Researcher: The target is a thioredoxin family protein from the Terrabacteria group: MVIKVYVSCCGADKAIAAVEEAVKQAGVEARVEIVKDFAEIAKAGIMSTPAIKIDDQLVASGRVPKIPDLVSRIIDAASRA

The starting antibody Fv, numbered sequentially along its heavy (H:) and light (L:) chains, is: VH: EVQLVESGGGLVQPGGSLRLSCAASGFSIDDHFIHWVRQSPGKGLEWVARIFAELDVTRYADSVKGRFTISADTSKNTAYLQMNSLRAEDTAIYYCSRKRSSDSSGLAYWGQGTLVTVSS VL: DIQMTQSPILLSASVGDRVTITCRASQDIGNNLAWYQQRTNGSPRLLIYSADNLESGVPSRFSGSRSGTDFTLTISSLQPEDIADYYCQQDFSLSFTFGAGTKVEIK

Co-folded model of the target and the binder:
Amino acid sequence: MVIKVYVSCCGADKAIAAVEEAVKQAGVEARVEIVKDFAEIAKAGIMSTPAIKIDDQLVASGRVPKIPDLVSRIIDAASRA
Amino acid sequence: EVQLVESGGGLVQPGGSLRLSCAASGFSIDDHFIHWVRQSPGKGLEWVARIFAELDVTRYADSVKGRFTISADTSKNTAYLQMNSLRAEDTAIYYCSRKRSSDSSGLAYWGQGTLVTVSS
Amino acid sequence: DIQMTQSPILLSASVGDRVTITCRASQDIGNNLAWYQQRTNGSPRLLIYSADNLESGVPSRFSGSRSGTDFTLTISSLQPEDIADYYCQQDFSLSFTFGAGTKVEIK
Repeated sequence: MVIKVYVSCCGADKAIAAVEEAVKQAGVEARVEIVKDFAEIAKAGIMSTPAIKIDDQLVASGRVPKIPDLVSRIIDAASRA
Repeated sequence: EVQLVESGGGLVQPGGSLRLSCAASGFSIDDHFIHWVRQSPGKGLEWVARIFAELDVTRYADSVKGRFTISADTSKNTAYLQMNSLRAEDTAIYYCSRKRSSDSSGLAYWGQGTLVTVSS
Repeated sequence: DIQMTQSPILLSASVGDRVTITCRASQDIGNNLAWYQQRTNGSPRLLIYSADNLESGVPSRFSGSRSGTDFTLTISSLQPEDIADYYCQQDFSLSFTFGAGTKVEIK
């Protein structure tokens, strides 16, 4: 499982922290990657940061989700693998 | 003005404990990761741990996991590194550090460092 | 973990020389690389962030570049005050890693 955290302004550290905690609570193995390059953000179709993709599926954009919601999305993605 | 000031270093025997402090001013530690980075003569710079105090989210380097605990007291605007079961290889200057902004690259703010010596 | 291989370990050059330090990441990290200078008895100082952006207050003789997973710090004309150790660092992953460092000295 690969989780990408797209950041360019405001709420970057909070988004990273929320994802890190959600992965711990979900109990899955995940590689978390931080994407800051504007060109890569645009190529990924991200219109608002912070944004989170789990295995290429966008799960949040323009906001930091609540940790329980992230945990649920991570578990759902792990069950589909 | 953003400032970080480390304190609490000293000489300790192997197996001993120390608690380091990182006093922050000019910003709220709730809004940023606070990092600990250490530097030893043979190994250069090594990232040790970080905390995001608002969510109480922590991460540790494998070399210190289970022995070190990072924490924060937001009312004092201070982060702490509790170091237990100290080993000779933990001898280093310990810095606390922060990025310029939460979404930037690189650690822009560093304290002066505090020396920890683990020796019998 | 992402390994950062920095070279050379020691660099001796004359005042006015063009100096190049390289850092290779063990995987693609995009532009998530920083360069630091550390003078004797000093704290690390951020020079370059996001691979090629000059930190405020850093002399324009410093520059950074990226080619794939290879990153370069260049000093266009070495000055005596540039005697220091230099480190690269990635922040692409949740665990930051530094290169082993390059000592720059005047011969």

Modeller: All structures and binding outcomes here are computed, and none has been measured.

Researcher: The first mutant is H:F33Y + L:E55Q. H:Phe33, in CDR-H1, rests on the target's helix at Asp13, Ile16 and Ala17, while L:Glu55 makes no lasting contact. Would binding be weaker or stronger?

Modeller: Stronger, most likely, so this becomes the parent sequence. H:Tyr33 keeps the ring contacts and adds hydrogen bonds to Glu20 and the Ala17 backbone. L:Gln55 stays out of contact, making the new hydroxyl the likelier cause.

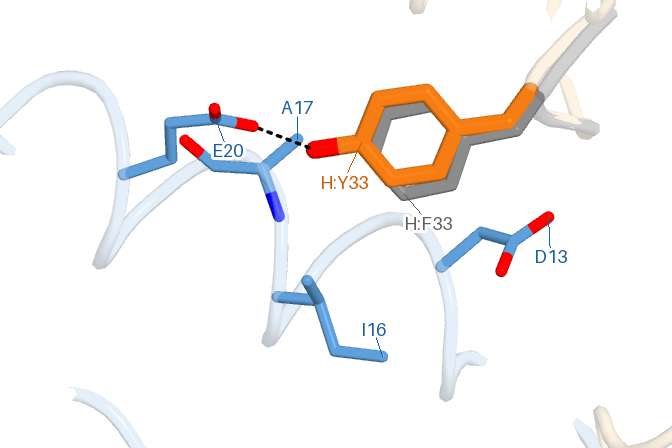
H:F33Y beside target Asp13, Ile16, Ala17 and Glu20, with the old side chain gray, the new one orange and target residues blue. Here and below, any dashes link polar atoms that lie close in one sampled model; the discussion ignores those that don't recur across predictions.

Researcher: Next is H:Y33H + H:S104N + L:N31Y. Besides the tyrosine, this replaces H:Ser104, which grazes target Ala12, Ile16 and Lys36, and L:Asn31, which lies against Asp37. Does binding go down?

Modeller: Yes, the prediction drops sharply, so the parent sequence stays. H:Asn104 gains contact with Ile16 and Lys36, and L:Tyr31 still meets Asp37. H:His33 hydrogen-bonds to Asp13 but loses Ala17 and Glu20, probably because it is too short.

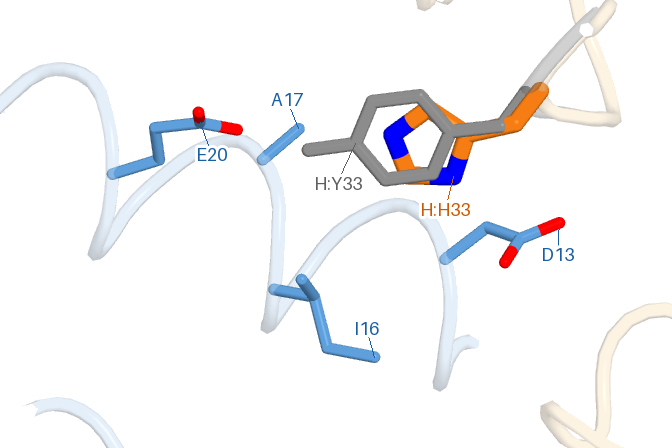
H:Y33H with target Asp13, Ile16, Ala17 and Glu20.

Researcher: H:Y33F + H:S105F removes the tyrosine's hydroxyl and enlarges a serine that brushes target Lys36. Is it going to bind worse?

Modeller: Yes, it is predicted to. H:Phe105 leans on Lys36, L:Asn32 loses a hydrogen bond to that lysine, and H:Phe33 gives up the bonds to Ala17 and Glu20. Extra nonpolar contact apparently cannot replace them.

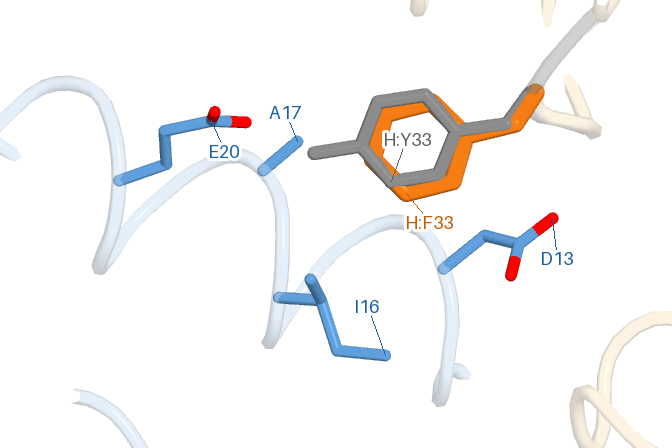
H:Y33F with target Asp13, Ile16, Ala17 and Glu20.

Researcher: H:Y33L + H:F52L replaces both the tyrosine and a CDR-H2 ring covering target Asp13, Lys14 and Ala17. Better or worse?

Modeller: Much worse in the prediction, and the pose shifts. H:Leu33 retains only Asp13, and H:Leu52 only Lys14. Broad rings seem to cover the helix around little Ala17 better than branched side chains do.

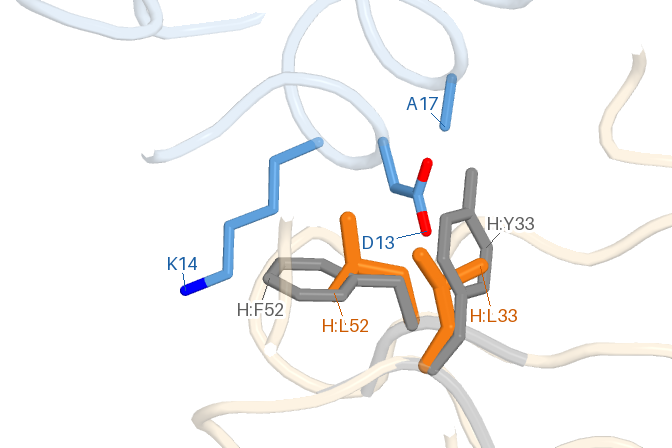
H:Y33L + H:F52L with target Asp13, Lys14 and Ala17, the old binder overlaid on the new pose.

Researcher: H:F52L + H:S102P changes that CDR-H2 ring along with a CDR-H3 serine skimming target Cys9. Would binding suffer?

Modeller: Yes, severely by the computation, which finds no reliable pose. Losing the ring or constraining the loop with proline could each be responsible.

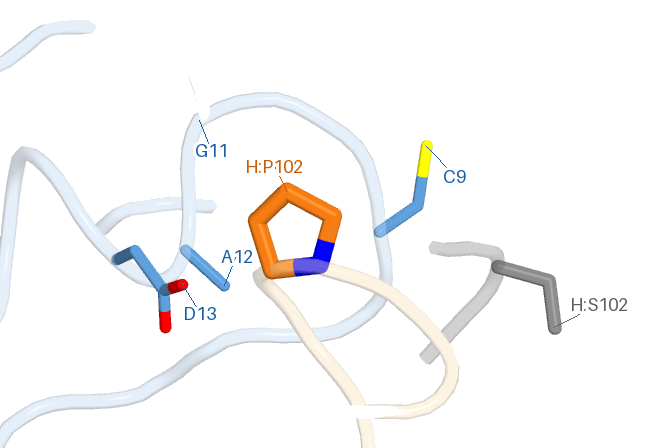
H:S102P with target Cys9, Gly11, Ala12 and Asp13, the mutant overlaid on the earlier pose.

Researcher: Take H:R50W + H:D103Q. H:Arg50 forms a salt bridge with target Glu20, and H:Asp103 lightly touches Ser8, Cys9 and Lys36. Where does this mutant stand?

Modeller: Far behind the parent sequence in predicted binding, with no trustworthy pose. Tryptophan cannot balance Glu20's charge, a plausible cost, though the glutamine may contribute.

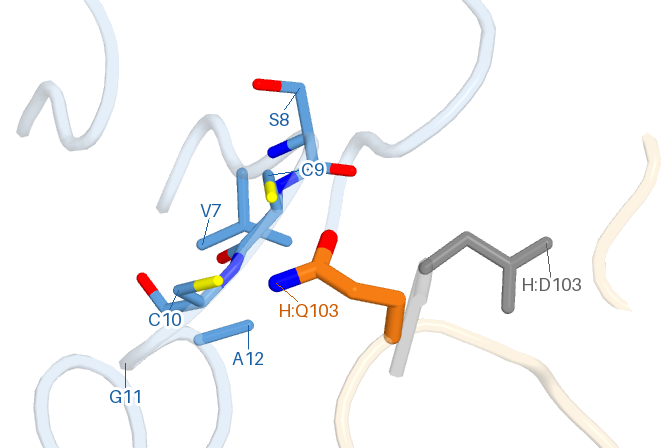
H:D103Q near target Ser8, Cys9, Cys10 and Gly11.

Researcher: Now L:N32F + L:F92V + L:L94F. L:Asn32 hydrogen-bonds to target Lys36 and the Ile34 backbone. L:Phe92 lies on Glu33 and Ile34, pairing backbones with the latter, and L:Leu94 touches Glu20 and Val32. Weaker or stronger?

Modeller: Much weaker, most likely. L:Phe94 additionally reaches Ile16 and Val19, but L:Phe32 loses the hydrogen bonds and L:Val92 merely grazes Arg31. Releasing the target's strand at Ile34 probably outweighs the added packing.

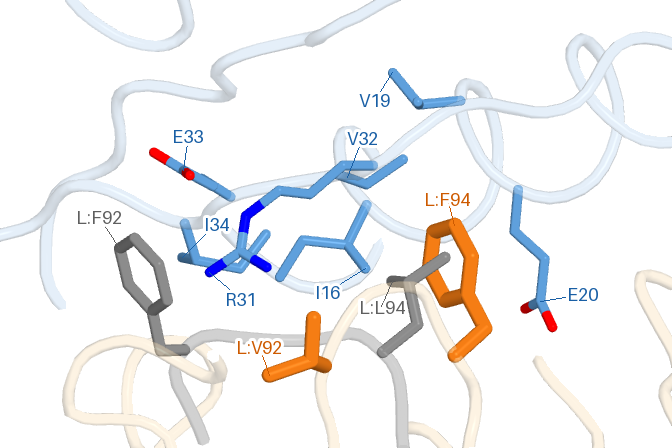
L:L94F and L:F92V with target Ile16, Val19, Glu20, Arg31, Val32 and Ile34.

Researcher: H:Y33F + H:E54L + L:N32I removes the tyrosine's hydroxyl, the asparagine's amide and a glutamate salt-bridged to target Lys14. Does binding fall?

Modeller: Yes, steeply in the prediction, and no dependable pose emerges. Each swap strips a polar group that had a target partner, so they may share the blame.

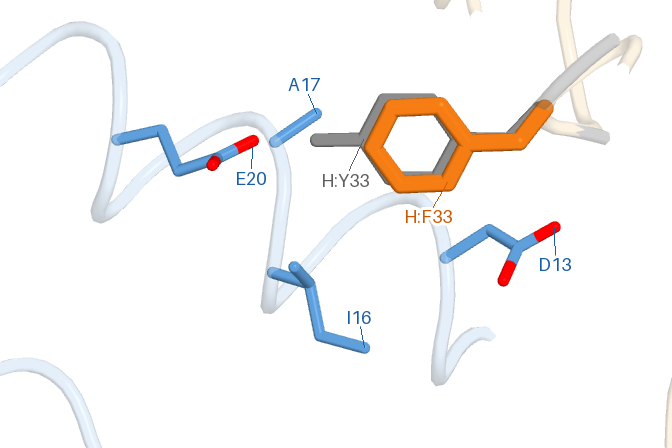
H:Y33F with target Asp13, Ile16, Ala17 and Glu20.

Researcher: In H:H32Y + L:N31Y, the histidine hardly touches target Asp13 and the asparagine sits against Asp37. Will it bind worse?

Modeller: Yes, worse is expected. The tyrosines make much the same contacts, while H:Leu55 slips off Ala17 and Ala18. The local contacts don't explain that slip.

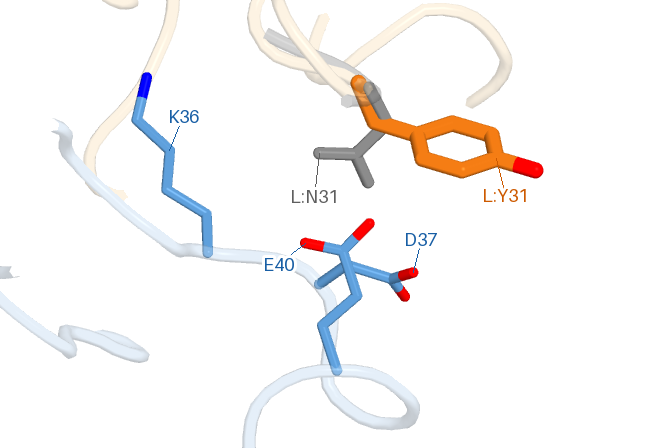
L:N31Y with target Lys36, Asp37 and Glu40.

Researcher: Consider H:K99L + L:F92W. H:Lys99 sits near the target's like-charged Lys36, and L:Phe92 lies along Glu33 and Ile34. Better or worse?

Modeller: Better, as modelled, and both swaps enter the parent sequence. L:Trp92 keeps the backbone pairing and extends to Val35. H:Leu99 makes little contact, and Lys36 trades its hydrogen bond with L:Asn32 for a backbone-mediated one with H:Ser102. Reduced repulsion and wider strand coverage could both help.

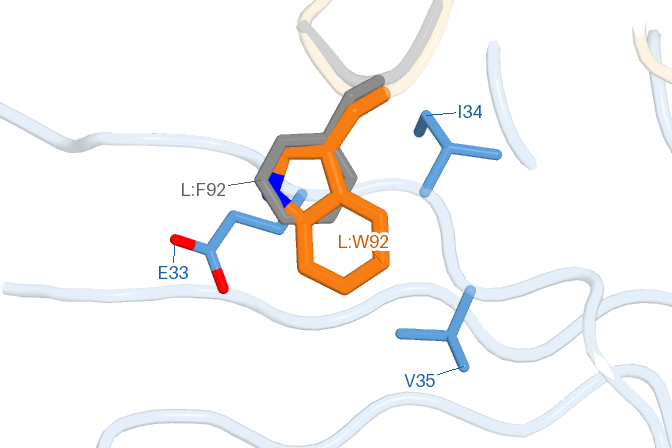
L:F92W with target Glu33, Ile34 and Val35.

Researcher: Next, H:S104T + L:N53K. H:Ser104 now has a backbone hydrogen bond with target Lys36, and L:Asn53 has no steady partner. Would binding suffer?

Modeller: Yes, the predicted loss is large. H:Thr104 only brushes Lys36, and H:Ser102 loses Ala12 and Lys36, although H:Ser105 and L:Asn31 gain contacts. L:Lys53 stays clear of the target. CDR-H3 seems to settle differently, but which swap causes that is unclear.

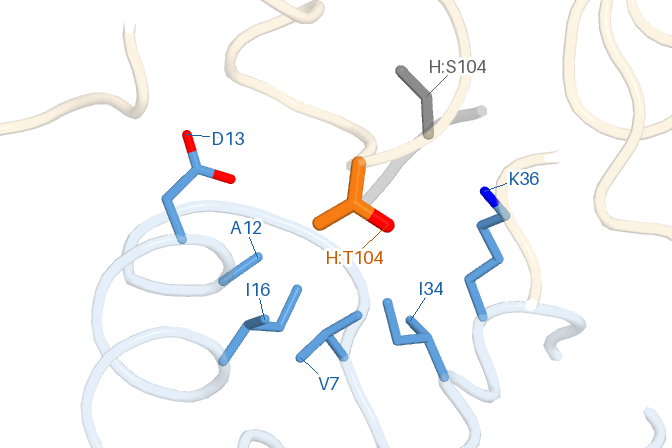
H:S104T with target Ala12, Asp13, Ile16 and Lys36, the old binder overlaid on the new pose.

Researcher: H:E54D + L:W92F shortens the acid paired with target Lys14 and shrinks the ring spanning Glu33 to Val35. Where does it stand?

Modeller: Behind the parent sequence, by prediction. H:Asp54 loses the salt bridge, and L:Phe92 keeps its backbone pairing but packs only against Glu33. Reach appears to matter even when the chemistry is conserved.

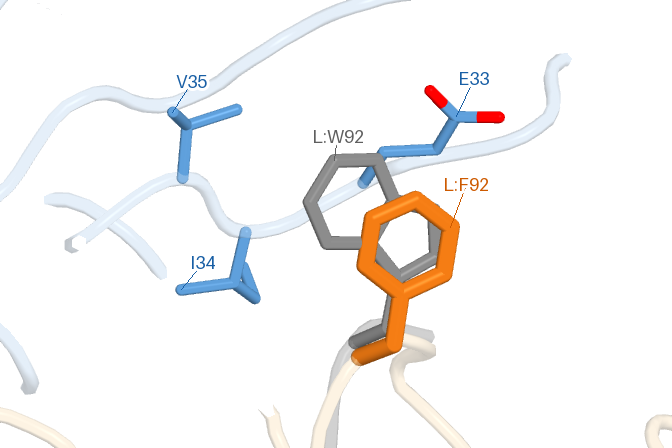
L:W92F with target Glu33, Ile34 and Val35.

Researcher: Then H:L99I + L:D91N. The leucine skims target Asp13 and Lys36, and the aspartate salt-bridges Lys36. Weaker or stronger?

Modeller: Far weaker, most likely. H:Ile99 meets Asp13, but neutral L:Asn91 scarcely touches Lys36. Despite new hydrogen bonds elsewhere, H:Tyr33 loses its bond to Ala17 and H:Val57 leaves Glu20. The missing charge pair is the likeliest cause, though it isn't isolated.

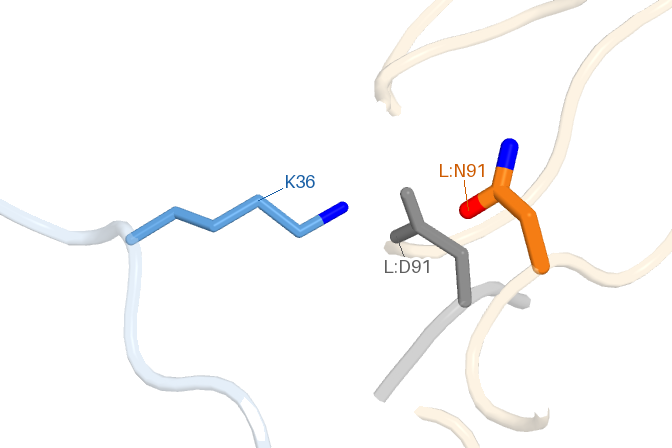
L:D91N with target Lys36.

Researcher: H:Y33L + H:S104G + L:W92F changes the tyrosine on the target's helix, the serine bonded to Lys36 and the tryptophan on the strand. Does binding go down?

Modeller: Yes, a long way in the prediction. H:Gly104 preserves the backbone bond, but H:Leu33 holds only Asp13 and L:Phe92 loses its packing on Ile34 and Val35. Thinner coverage of both helix and strand probably accounts for it.

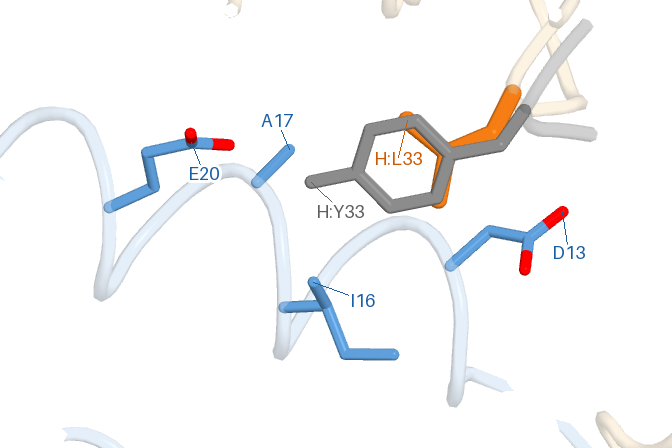
H:Y33L with target Asp13, Ile16, Ala17 and Glu20.

Researcher: In H:H32Y + H:S101T + H:S104T, H:His32 grazes target Asp13, H:Ser101 has no stable contact, and H:Ser104 has its backbone bond with Lys36. Will this bind worse?

Modeller: No, it is predicted to bind better and becomes the parent sequence. The swapped positions keep their roles, but H:Ser102 gains hydrogen bonds to the Ala12 and Asp13 backbones. Branched threonines may steady the loop. Yet H:H32Y and H:S104T each appeared in a poorer mutant, so any benefit seems to depend on the accompanying swaps.

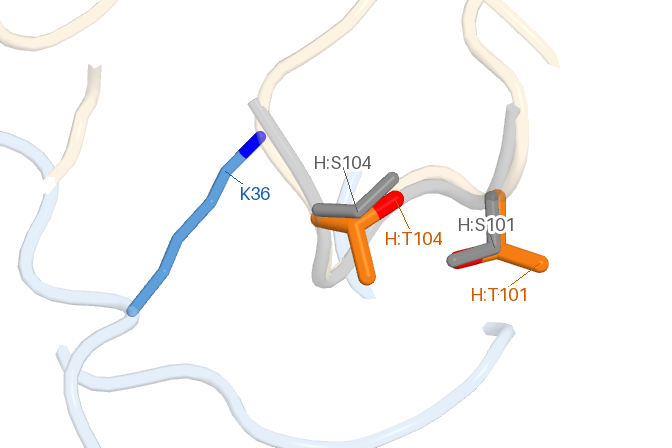
H:S104T and H:S101T with target Lys36.

Researcher: H:Y33H + H:L55I alters the tyrosine bonded to target Ala17 and Glu20, and a leucine covering Ala17 and Ala18. Better or worse?

Modeller: Much worse, computationally. H:Ile55 keeps both alanines, whereas H:His33 contacts only Asp13, and H:Ser102 loses its bonds to Ala12 and Asp13. That points to the histidine again falling short.

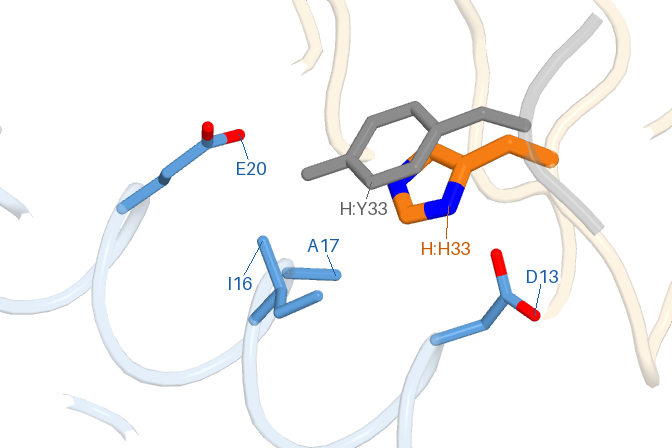
H:Y33H with target Asp13, Ile16, Ala17 and Glu20.

Researcher: Take H:S102D + H:S105I. H:Ser102 hydrogen-bonds to the target backbone at Cys10, Ala12 and Asp13 and also holds Lys36, which H:Ser105 brushes. Would binding suffer?

Modeller: Yes, a large loss is predicted. H:Ile105 rests on Lys36, but H:Asp102 bonds to the Cys10 and Gly11 backbones instead, and H:Arg59 switches its salt bridge from Glu20 to Glu21. A carboxylate beside Asp13 may be repelled, and it cannot donate hydrogen bonds as serine does.

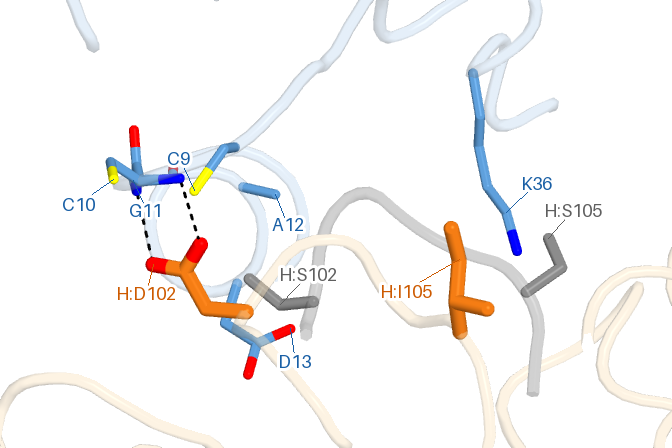
H:S102D + H:S105I with target Cys10, Gly11, Ala12, Asp13 and Lys36.

Researcher: Which design comes out best overall?

Modeller: The one carrying H:H32Y + H:F33Y + H:K99L + H:S101T + H:S104T + L:E55Q + L:F92W, with a confidently modelled interface and far better predicted binding than the start: VH: EVQLVESGGGLVQPGGSLRLSCAASGFSIDDYYIHWVRQSPGKGLEWVARIFAELDVTRYADSVKGRFTISADTSKNTAYLQMNSLRAEDTAIYYCSRLRTSDTSGLAYWGQGTLVTVSS VL: DIQMTQSPILLSASVGDRVTITCRASQDIGNNLAWYQQRTNGSPRLLIYSADNLQSGVPSRFSGSRSGTDFTLTISSLQPEDIADYYCQQDWSLSFTFGAGTKVEIK

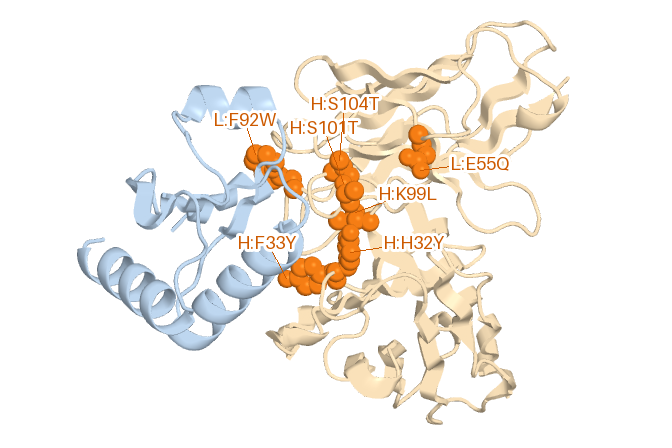
The final complex, with the target pale blue, the binder pale orange and side chains differing from the start as orange spheres.

Researcher: What does this target want from a binder?

Modeller: Swaps came in groups, so individual preferences are inferred. On the target's helix, the predictions favor aromatic rings: H:Phe52 over Asp13, Lys14 and Ala17, and H:Tyr33, whose hydroxyl reaches Glu20. H:Leu55 and H:Val57 add nonpolar cover. Along the strand, they favor broad L:Trp92 and hydrogen bonds to the Ile34 backbone from it and L:Asn32. Where the helix begins, small, neutral H:Ser102 suits the target's backbone.

They also favor opposite charges with enough reach: H:Arg50 and H:Arg59 for Glu20, H:Glu54 for Lys14, L:Asp91 for Lys36, and framework L:Arg66 for Asp37. They count against shrinking the rings, replacing paired polar groups with hydrophobic ones, putting proline or aspartate at H:102, and leaving a positive charge beside the target's Lys36.